# Mutating a minibinder against an aminoglycoside phosphotransferase domain-containing protein

The target was an aminoglycoside phosphotransferase domain-containing protein from Actinomycetes.

Target sequence: MIKQVIGTREAFDREITALRLAEHTGMVPRILDVDQDDQTVVLERLRSDPPEEDWVIDYARGLARLHMATGAEHDGQLPRQEIPDPEPFLRFVRAMDVEIGKAEEELVFEDTGKFDLLHGDPCPGNDVYSEQGARFIDLEGASLGDGLSELVYLRMGFPTCATVSETPRELREAAEQAYFEERGTKSGLEDACVRWLVEGNALVQRFERDGTDHLARVVDEDWFWYSTTARGRLMFRARVVAEFTETHPEMSALARRLHERMSKVWEPQPIDTRRTHVS

Starting binder: LQLIIPVKVPIESENQIPELLKEAIENLKKKYEATGRFKDVFLIKFWLDKDKNGKNVVIFRFFIDLKD

All structures and binding changes described here were computed predictions, not experimental observations.

## Pro18→Lys

The predicted binding change for Pro18→Lys was a large decrease. Pro18, in the binder's helix, had rested against target Phe224, and the mutant could not be placed reliably on the target. A flexible, charged lysine was probably a poor substitute for a compact ring beside that aromatic surface.

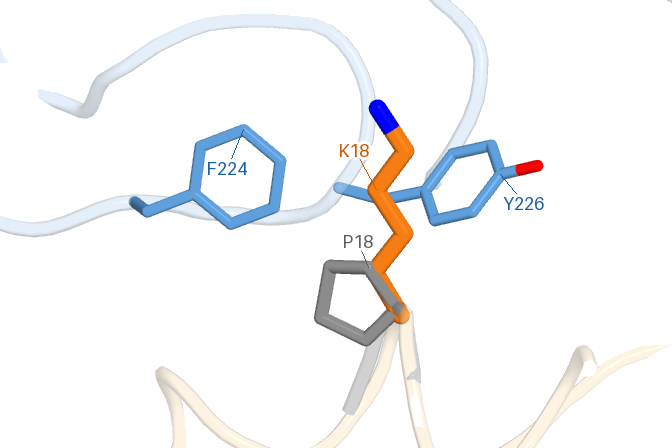
Pro18→Lys overlaid on the starting pose near target Phe224 and Tyr226, with the old side chain gray, the new one orange and target residues blue. The close-ups each come from a single predicted structure, whose polar contacts are dashed; the text follows the consensus of the predictions, so the two can differ.

## Leu43→Ile + Leu48→Lys + Phe63→Pro

When these mutations were applied to the starting binder, predicted binding went down sharply. On the binder's second strand, Leu43 had shared a backbone hydrogen bond with target Val278, while Leu48 only grazed the target. Phe63, on the third strand, had leaned on target Ile137. No dependable complex emerged, perhaps because proline disrupts strand hydrogen bonding, though its effect was not isolated.

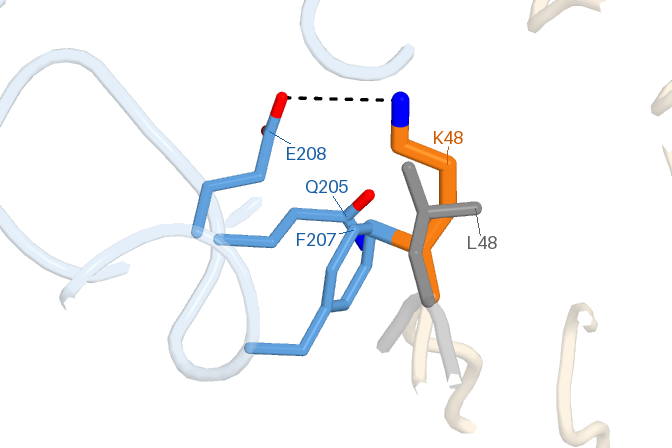
Leu48→Lys beside target Gln205, Phe207 and Glu208.

## Leu3→Arg + Glu14→Arg + Phe63→Trp

With this trio, predicted binding weakened greatly. Glu14 in the binder's helix had sat near the similarly charged target Glu208, so arginine might have eased repulsion. Any benefit may have been outweighed by enlarging binder Phe63 against target Ile137, or by putting a charge at binder Leu3, which had no stable target contact. The mutant's placement was too uncertain to tell.

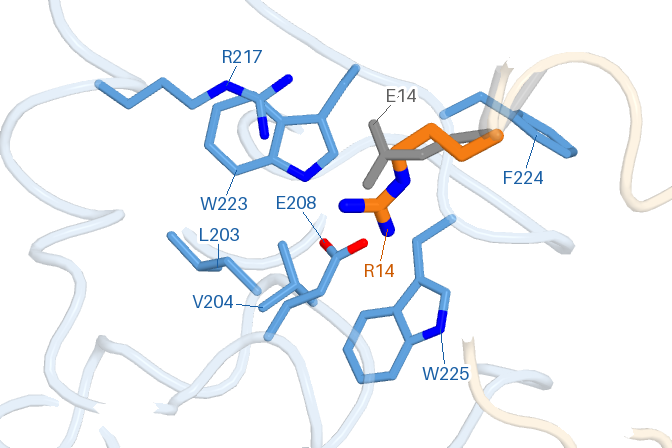
Glu14→Arg overlaid on the starting pose near target Glu208, Arg217 and Trp223.

## Leu3→Ile + Arg61→Tyr + Leu66→Val

The computed effect of this set was a steep drop in binding, with no trustworthy bound arrangement. Arg61, on the binder's third strand, had formed salt bridges with target Asp138 and Glu140, which neutral tyrosine could not replace. That loss seemed a likelier cause than the two conservative swaps at the interface's margins.

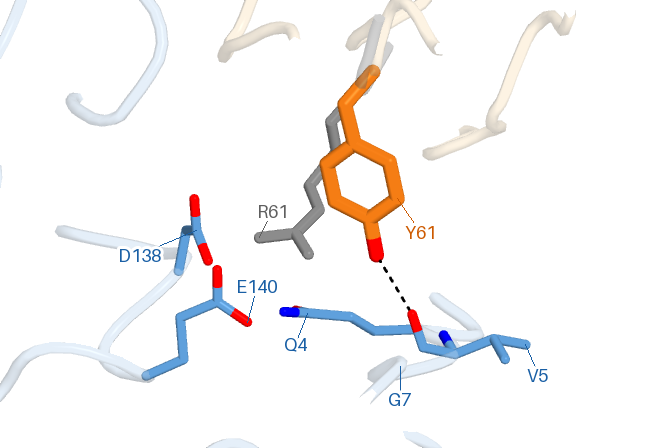
Arg61→Tyr near target Val5, Asp138 and Glu140.

## Phe42→Trp

Once Phe42→Trp was introduced, predicted binding went up substantially. This second-strand binder residue still lay against target Gly125 and His277, but now also hydrogen-bonded to the Gly125 backbone. Tryptophan's ring NH, which phenylalanine lacks, plausibly explained the gain. Hydrogen bonds also appeared from binder Lys39 to the backbone of target Ser48, and from binder Asp40 to target His277. This mutant became the current lead.

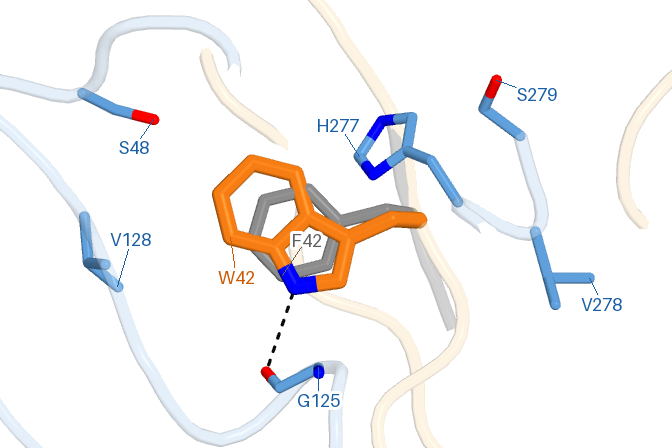
Phe42→Trp among target Ser48, Gly125 and His277.

## Leu3→Trp + Ile4→Gln + Lys29→Tyr

With these mutations added to the current lead, modelled binding weakened severely. The new aromatic rings found contacts, binder Trp3 with target Ile2 and binder Tyr29 with target Ser279. However, Gln4 on the binder's first strand lost isoleucine's packing against target Met1, and binder Arg61 stopped packing against target Asp138. The added contacts apparently could not compensate.

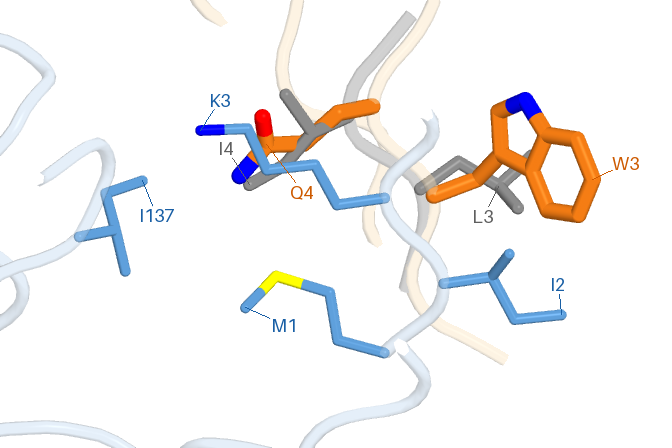
Ile4→Gln and Leu3→Trp beside target Met1, Ile2, Lys3 and Ile137.

## Glu14→Ile + Lys29→Ala + Phe46→Trp

The predicted result for this combination was a large loss of binding. In the current lead, Glu14 formed a salt bridge with target Arg217, which isoleucine could not keep. Binder Trp46, on the second strand, reached target Gln205 but gave up phenylalanine's contacts with target Ala162 and Tyr226. Either loss could have mattered, whereas binder Lys29 had only brushed the target.

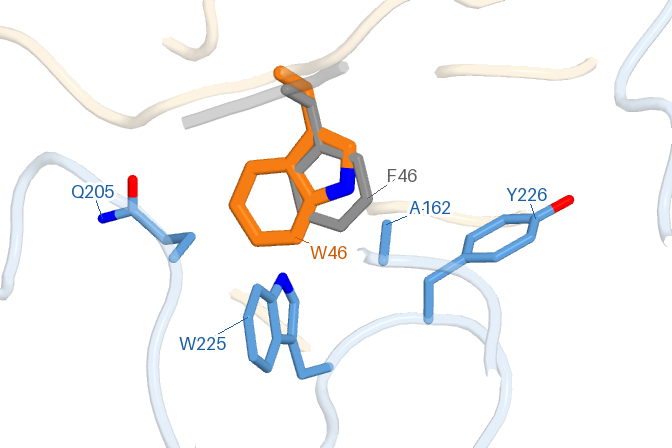
Phe46→Trp among target Ala162, Gln205, Trp225 and Tyr226.

## Gln2→Met + Val41→Ile + Trp42→Arg

When these three were applied, expected binding fell steeply, leaving no reliable pose. Binder Gln2 and Trp42 had hydrogen-bonded to the target backbone at Leu46 and Gly125, respectively, while binder Val41 made little contact. Methionine lacks glutamine's amide and arginine lacks tryptophan's broad ring, so two anchors may have gone at once.

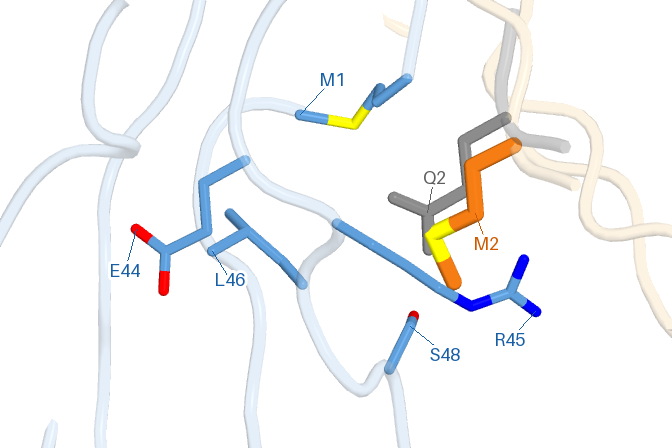
Gln2→Met near target Met1, Arg45 and Leu46.

## Pro6→Asp + Ile17→Thr + Leu21→Ala

With this set, predicted binding improved. On the binder's first strand, Asp6 added contact with target Val5 and a hydrogen bond to the backbone of target Ile6. Binder Ile4 gained a backbone bond with target Gln4, suggesting that removing proline let the strands pair further.

In the binder's helix, Thr17 traded packing against target Trp225 for a hydrogen bond to the backbone of target Tyr226. Binder Ala21 still touched that tyrosine but no longer reached target Val278. No single mutation could be credited, and all three joined Trp42 in the current lead.

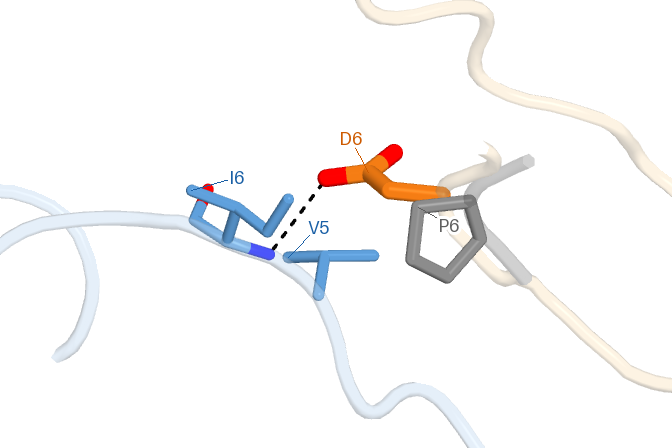
Pro6→Asp beside target Val5 and Ile6.

## Gln2→Asn + Ile25→Leu + Phe46→Ala

The predicted binding change here was a decrease. Binder Ala46 scarcely reached the surface that phenylalanine had covered at target Ala162, Trp225 and Tyr226. The binder's shorter Asn2 kept its bond to target Leu46 but lost contacts with target Met1, Ile2 and Arg45. Leu25 in the binder's helix retained the same partners, making the two shortened side chains the likelier causes.

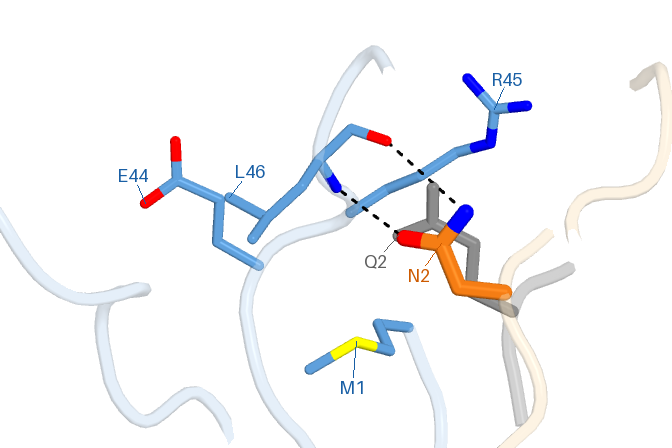
Gln2→Asn near target Met1, Arg45 and Leu46.

## Thr17→Ile + Ala21→Leu + Trp42→Phe

When these starting residues were restored, modelled binding dropped far below the current lead's. The binder's helix regained packing against target Trp225 and Val278, but the hydrogen bonds to the target backbone at Tyr226 and Gly125 vanished. Those bonds seemed more valuable than the extra hydrophobic bulk, and binder Asp6 alone did not sustain the gains.

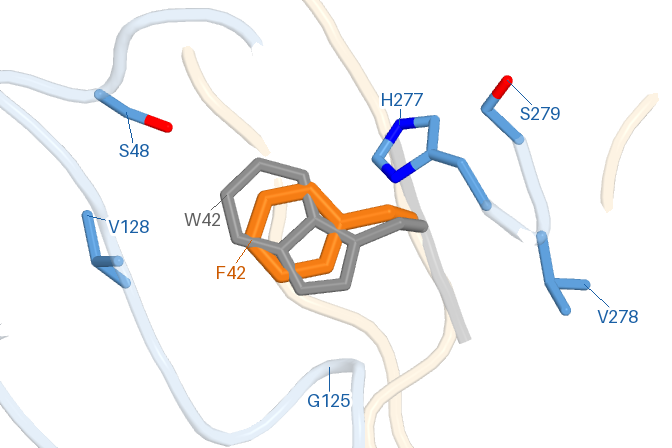
Trp42→Phe among target Ser48, Gly125 and His277.

## Lys8→Arg

With Lys8→Arg, predicted binding held roughly steady. Both side chains at this first-strand binder position merely skimmed target Ile6, so a swap that preserved charge probably had little to alter. The current lead kept its lysine.

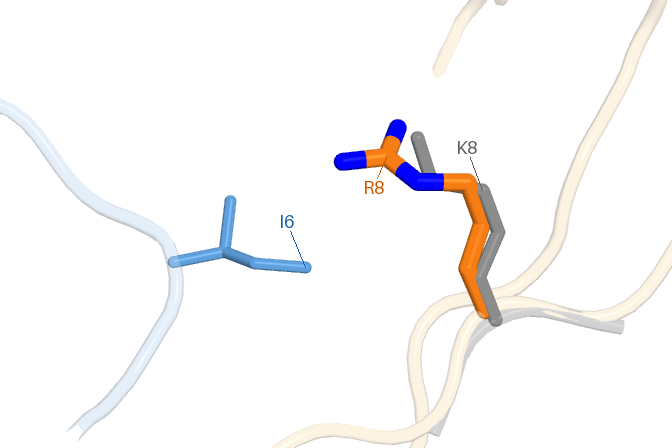
Lys8→Arg beside target Ile6.

## Leu48→Thr + Arg61→Lys + Leu66→Trp

The computed outcome for this trio was reduced binding. Binder Lys61 kept a salt bridge to target Glu140, but lost arginine's bridge to target Asp138 and its hydrogen bond to target Ile6. Charge alone may not have replaced arginine's forked tip. Meanwhile, binder Thr48 exchanged packing against target Trp225 for a hydrogen bond to target Glu208, and binder Trp66 preserved its backbone bond to target Arg45.

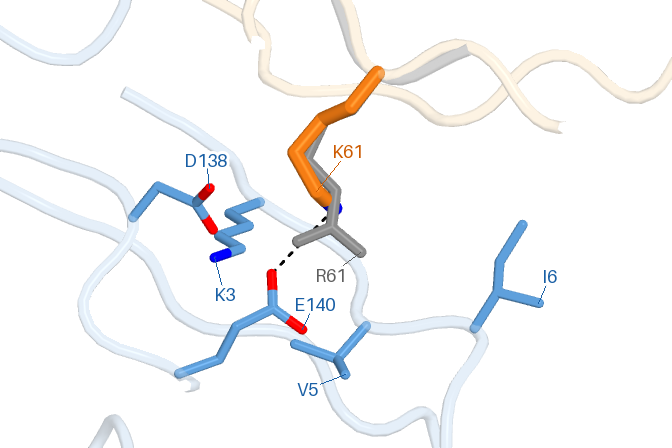
Arg61→Lys near target Ile6, Asp138 and Glu140.

## Lys8→Asn + Asn15→Tyr + Lys45→Arg

After these mutations were made, predicted binding went down. Tyr15 in the binder's helix lay against target Phe224 instead of hydrogen-bonding to its backbone. On the binder's second strand, Arg45 bridged only to target Asp138, whereas lysine had also reached Glu140. These polar losses probably mattered more than binder Lys8's faint contact with target Ile6.

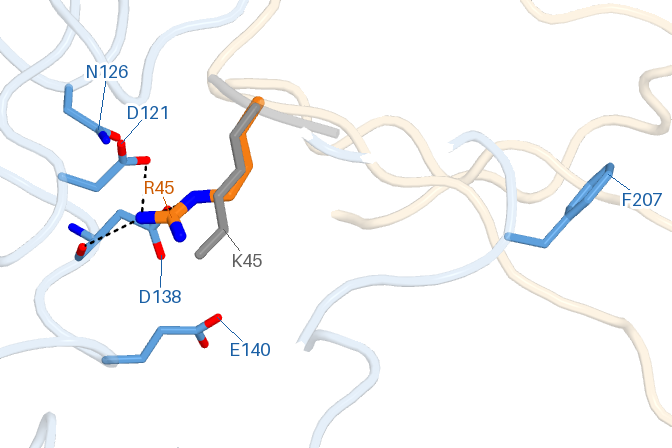
Lys45→Arg near target Asp121, Asp138 and Glu140.

## Asn15→Gln + Ile44→Ala + Arg61→Trp

With this combination, expected binding weakened drastically, and the mutant's position on the target was uncertain. Binder Ile44 and Arg61 had both engaged target Asp138, so shrinking one and neutralizing the other may have undermined that patch. Lengthening binder Asn15 could also have disturbed its bond to target Phe224.

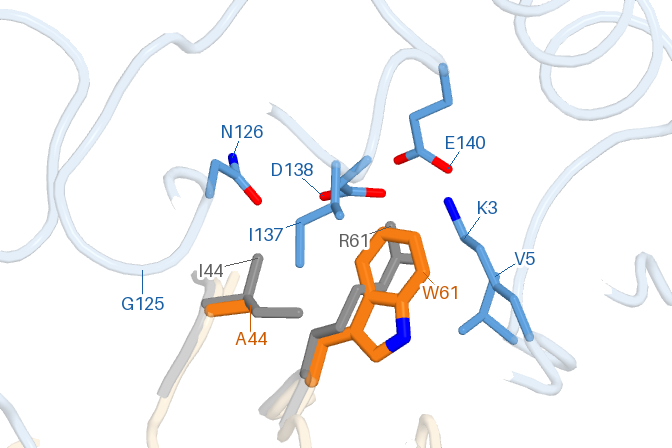
Arg61→Trp and Ile44→Ala overlaid on the current lead's pose near target Ile137, Asp138 and Glu140.

## Ile4→Tyr

The predicted binding change for Ile4→Tyr was a large decrease. The tyrosine added packing and a hydrogen bond at target Asp138, but lost the backbone bond to target Gln4. Binder Asp6 also lost its bond to target Ile6, and binder Ile59 its contact there. The bulkier ring seemingly pried the paired strands apart.

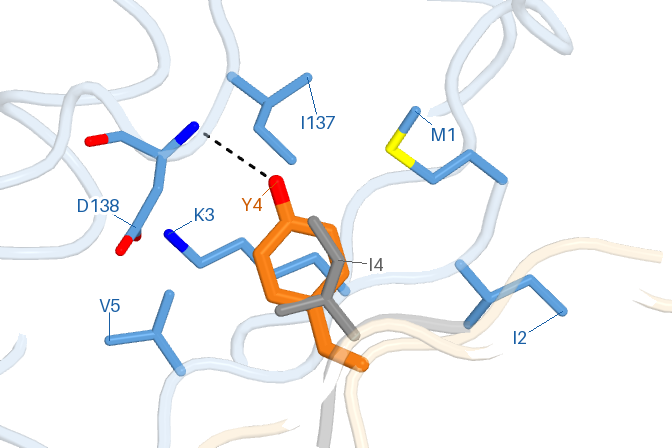
Ile4→Tyr among target Met1, Lys3, Ile137 and Asp138.

## What this target wants from a binder

The best design carried Pro6→Asp + Ile17→Thr + Leu21→Ala + Phe42→Trp. It was predicted to bind far better than the starting binder, with a confidently modelled interface.

Final binder: LQLIIDVKVPIESENQTPELAKEAIENLKKKYEATGRFKDVWLIKFWLDKDKNGKNVVIFRFFIDLKD

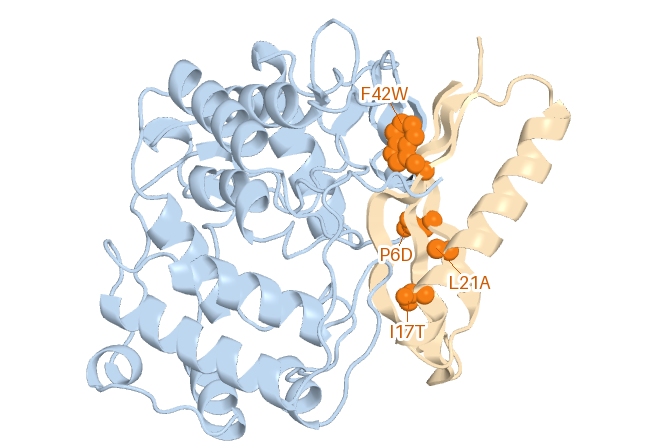
The final complex, with the target pale blue, the binder pale orange and the mutated side chains as orange spheres.

The predictions favored hydrogen bonds to the target's backbone. The clearest case was binder Trp42 against target Gly125. Binder Gln2, Asp6, Asn15 and Thr17 made similar bonds, although they were only changed in combinations. At binder position 4, a moderately sized hydrophobic isoleucine suited pairing with the target's N-terminal strand.

They also favored binder Lys45 and Arg61 opposite the target's acidic Asp138 and Glu140, and binder Glu14 opposite target Arg217. Against the target's aromatic loop from Trp223 to Tyr226, the preferred binder offered Phe46 and compact side chains at Pro18 and Ala21.

Single mutations argued against lysine at binder position 18 and tyrosine at 4. Combined mutations cautioned, less directly, against replacing binder Arg61, resizing Phe46 or putting proline in a strand. New contacts generally did not pay when they came at the cost of strand pairing or salt bridges.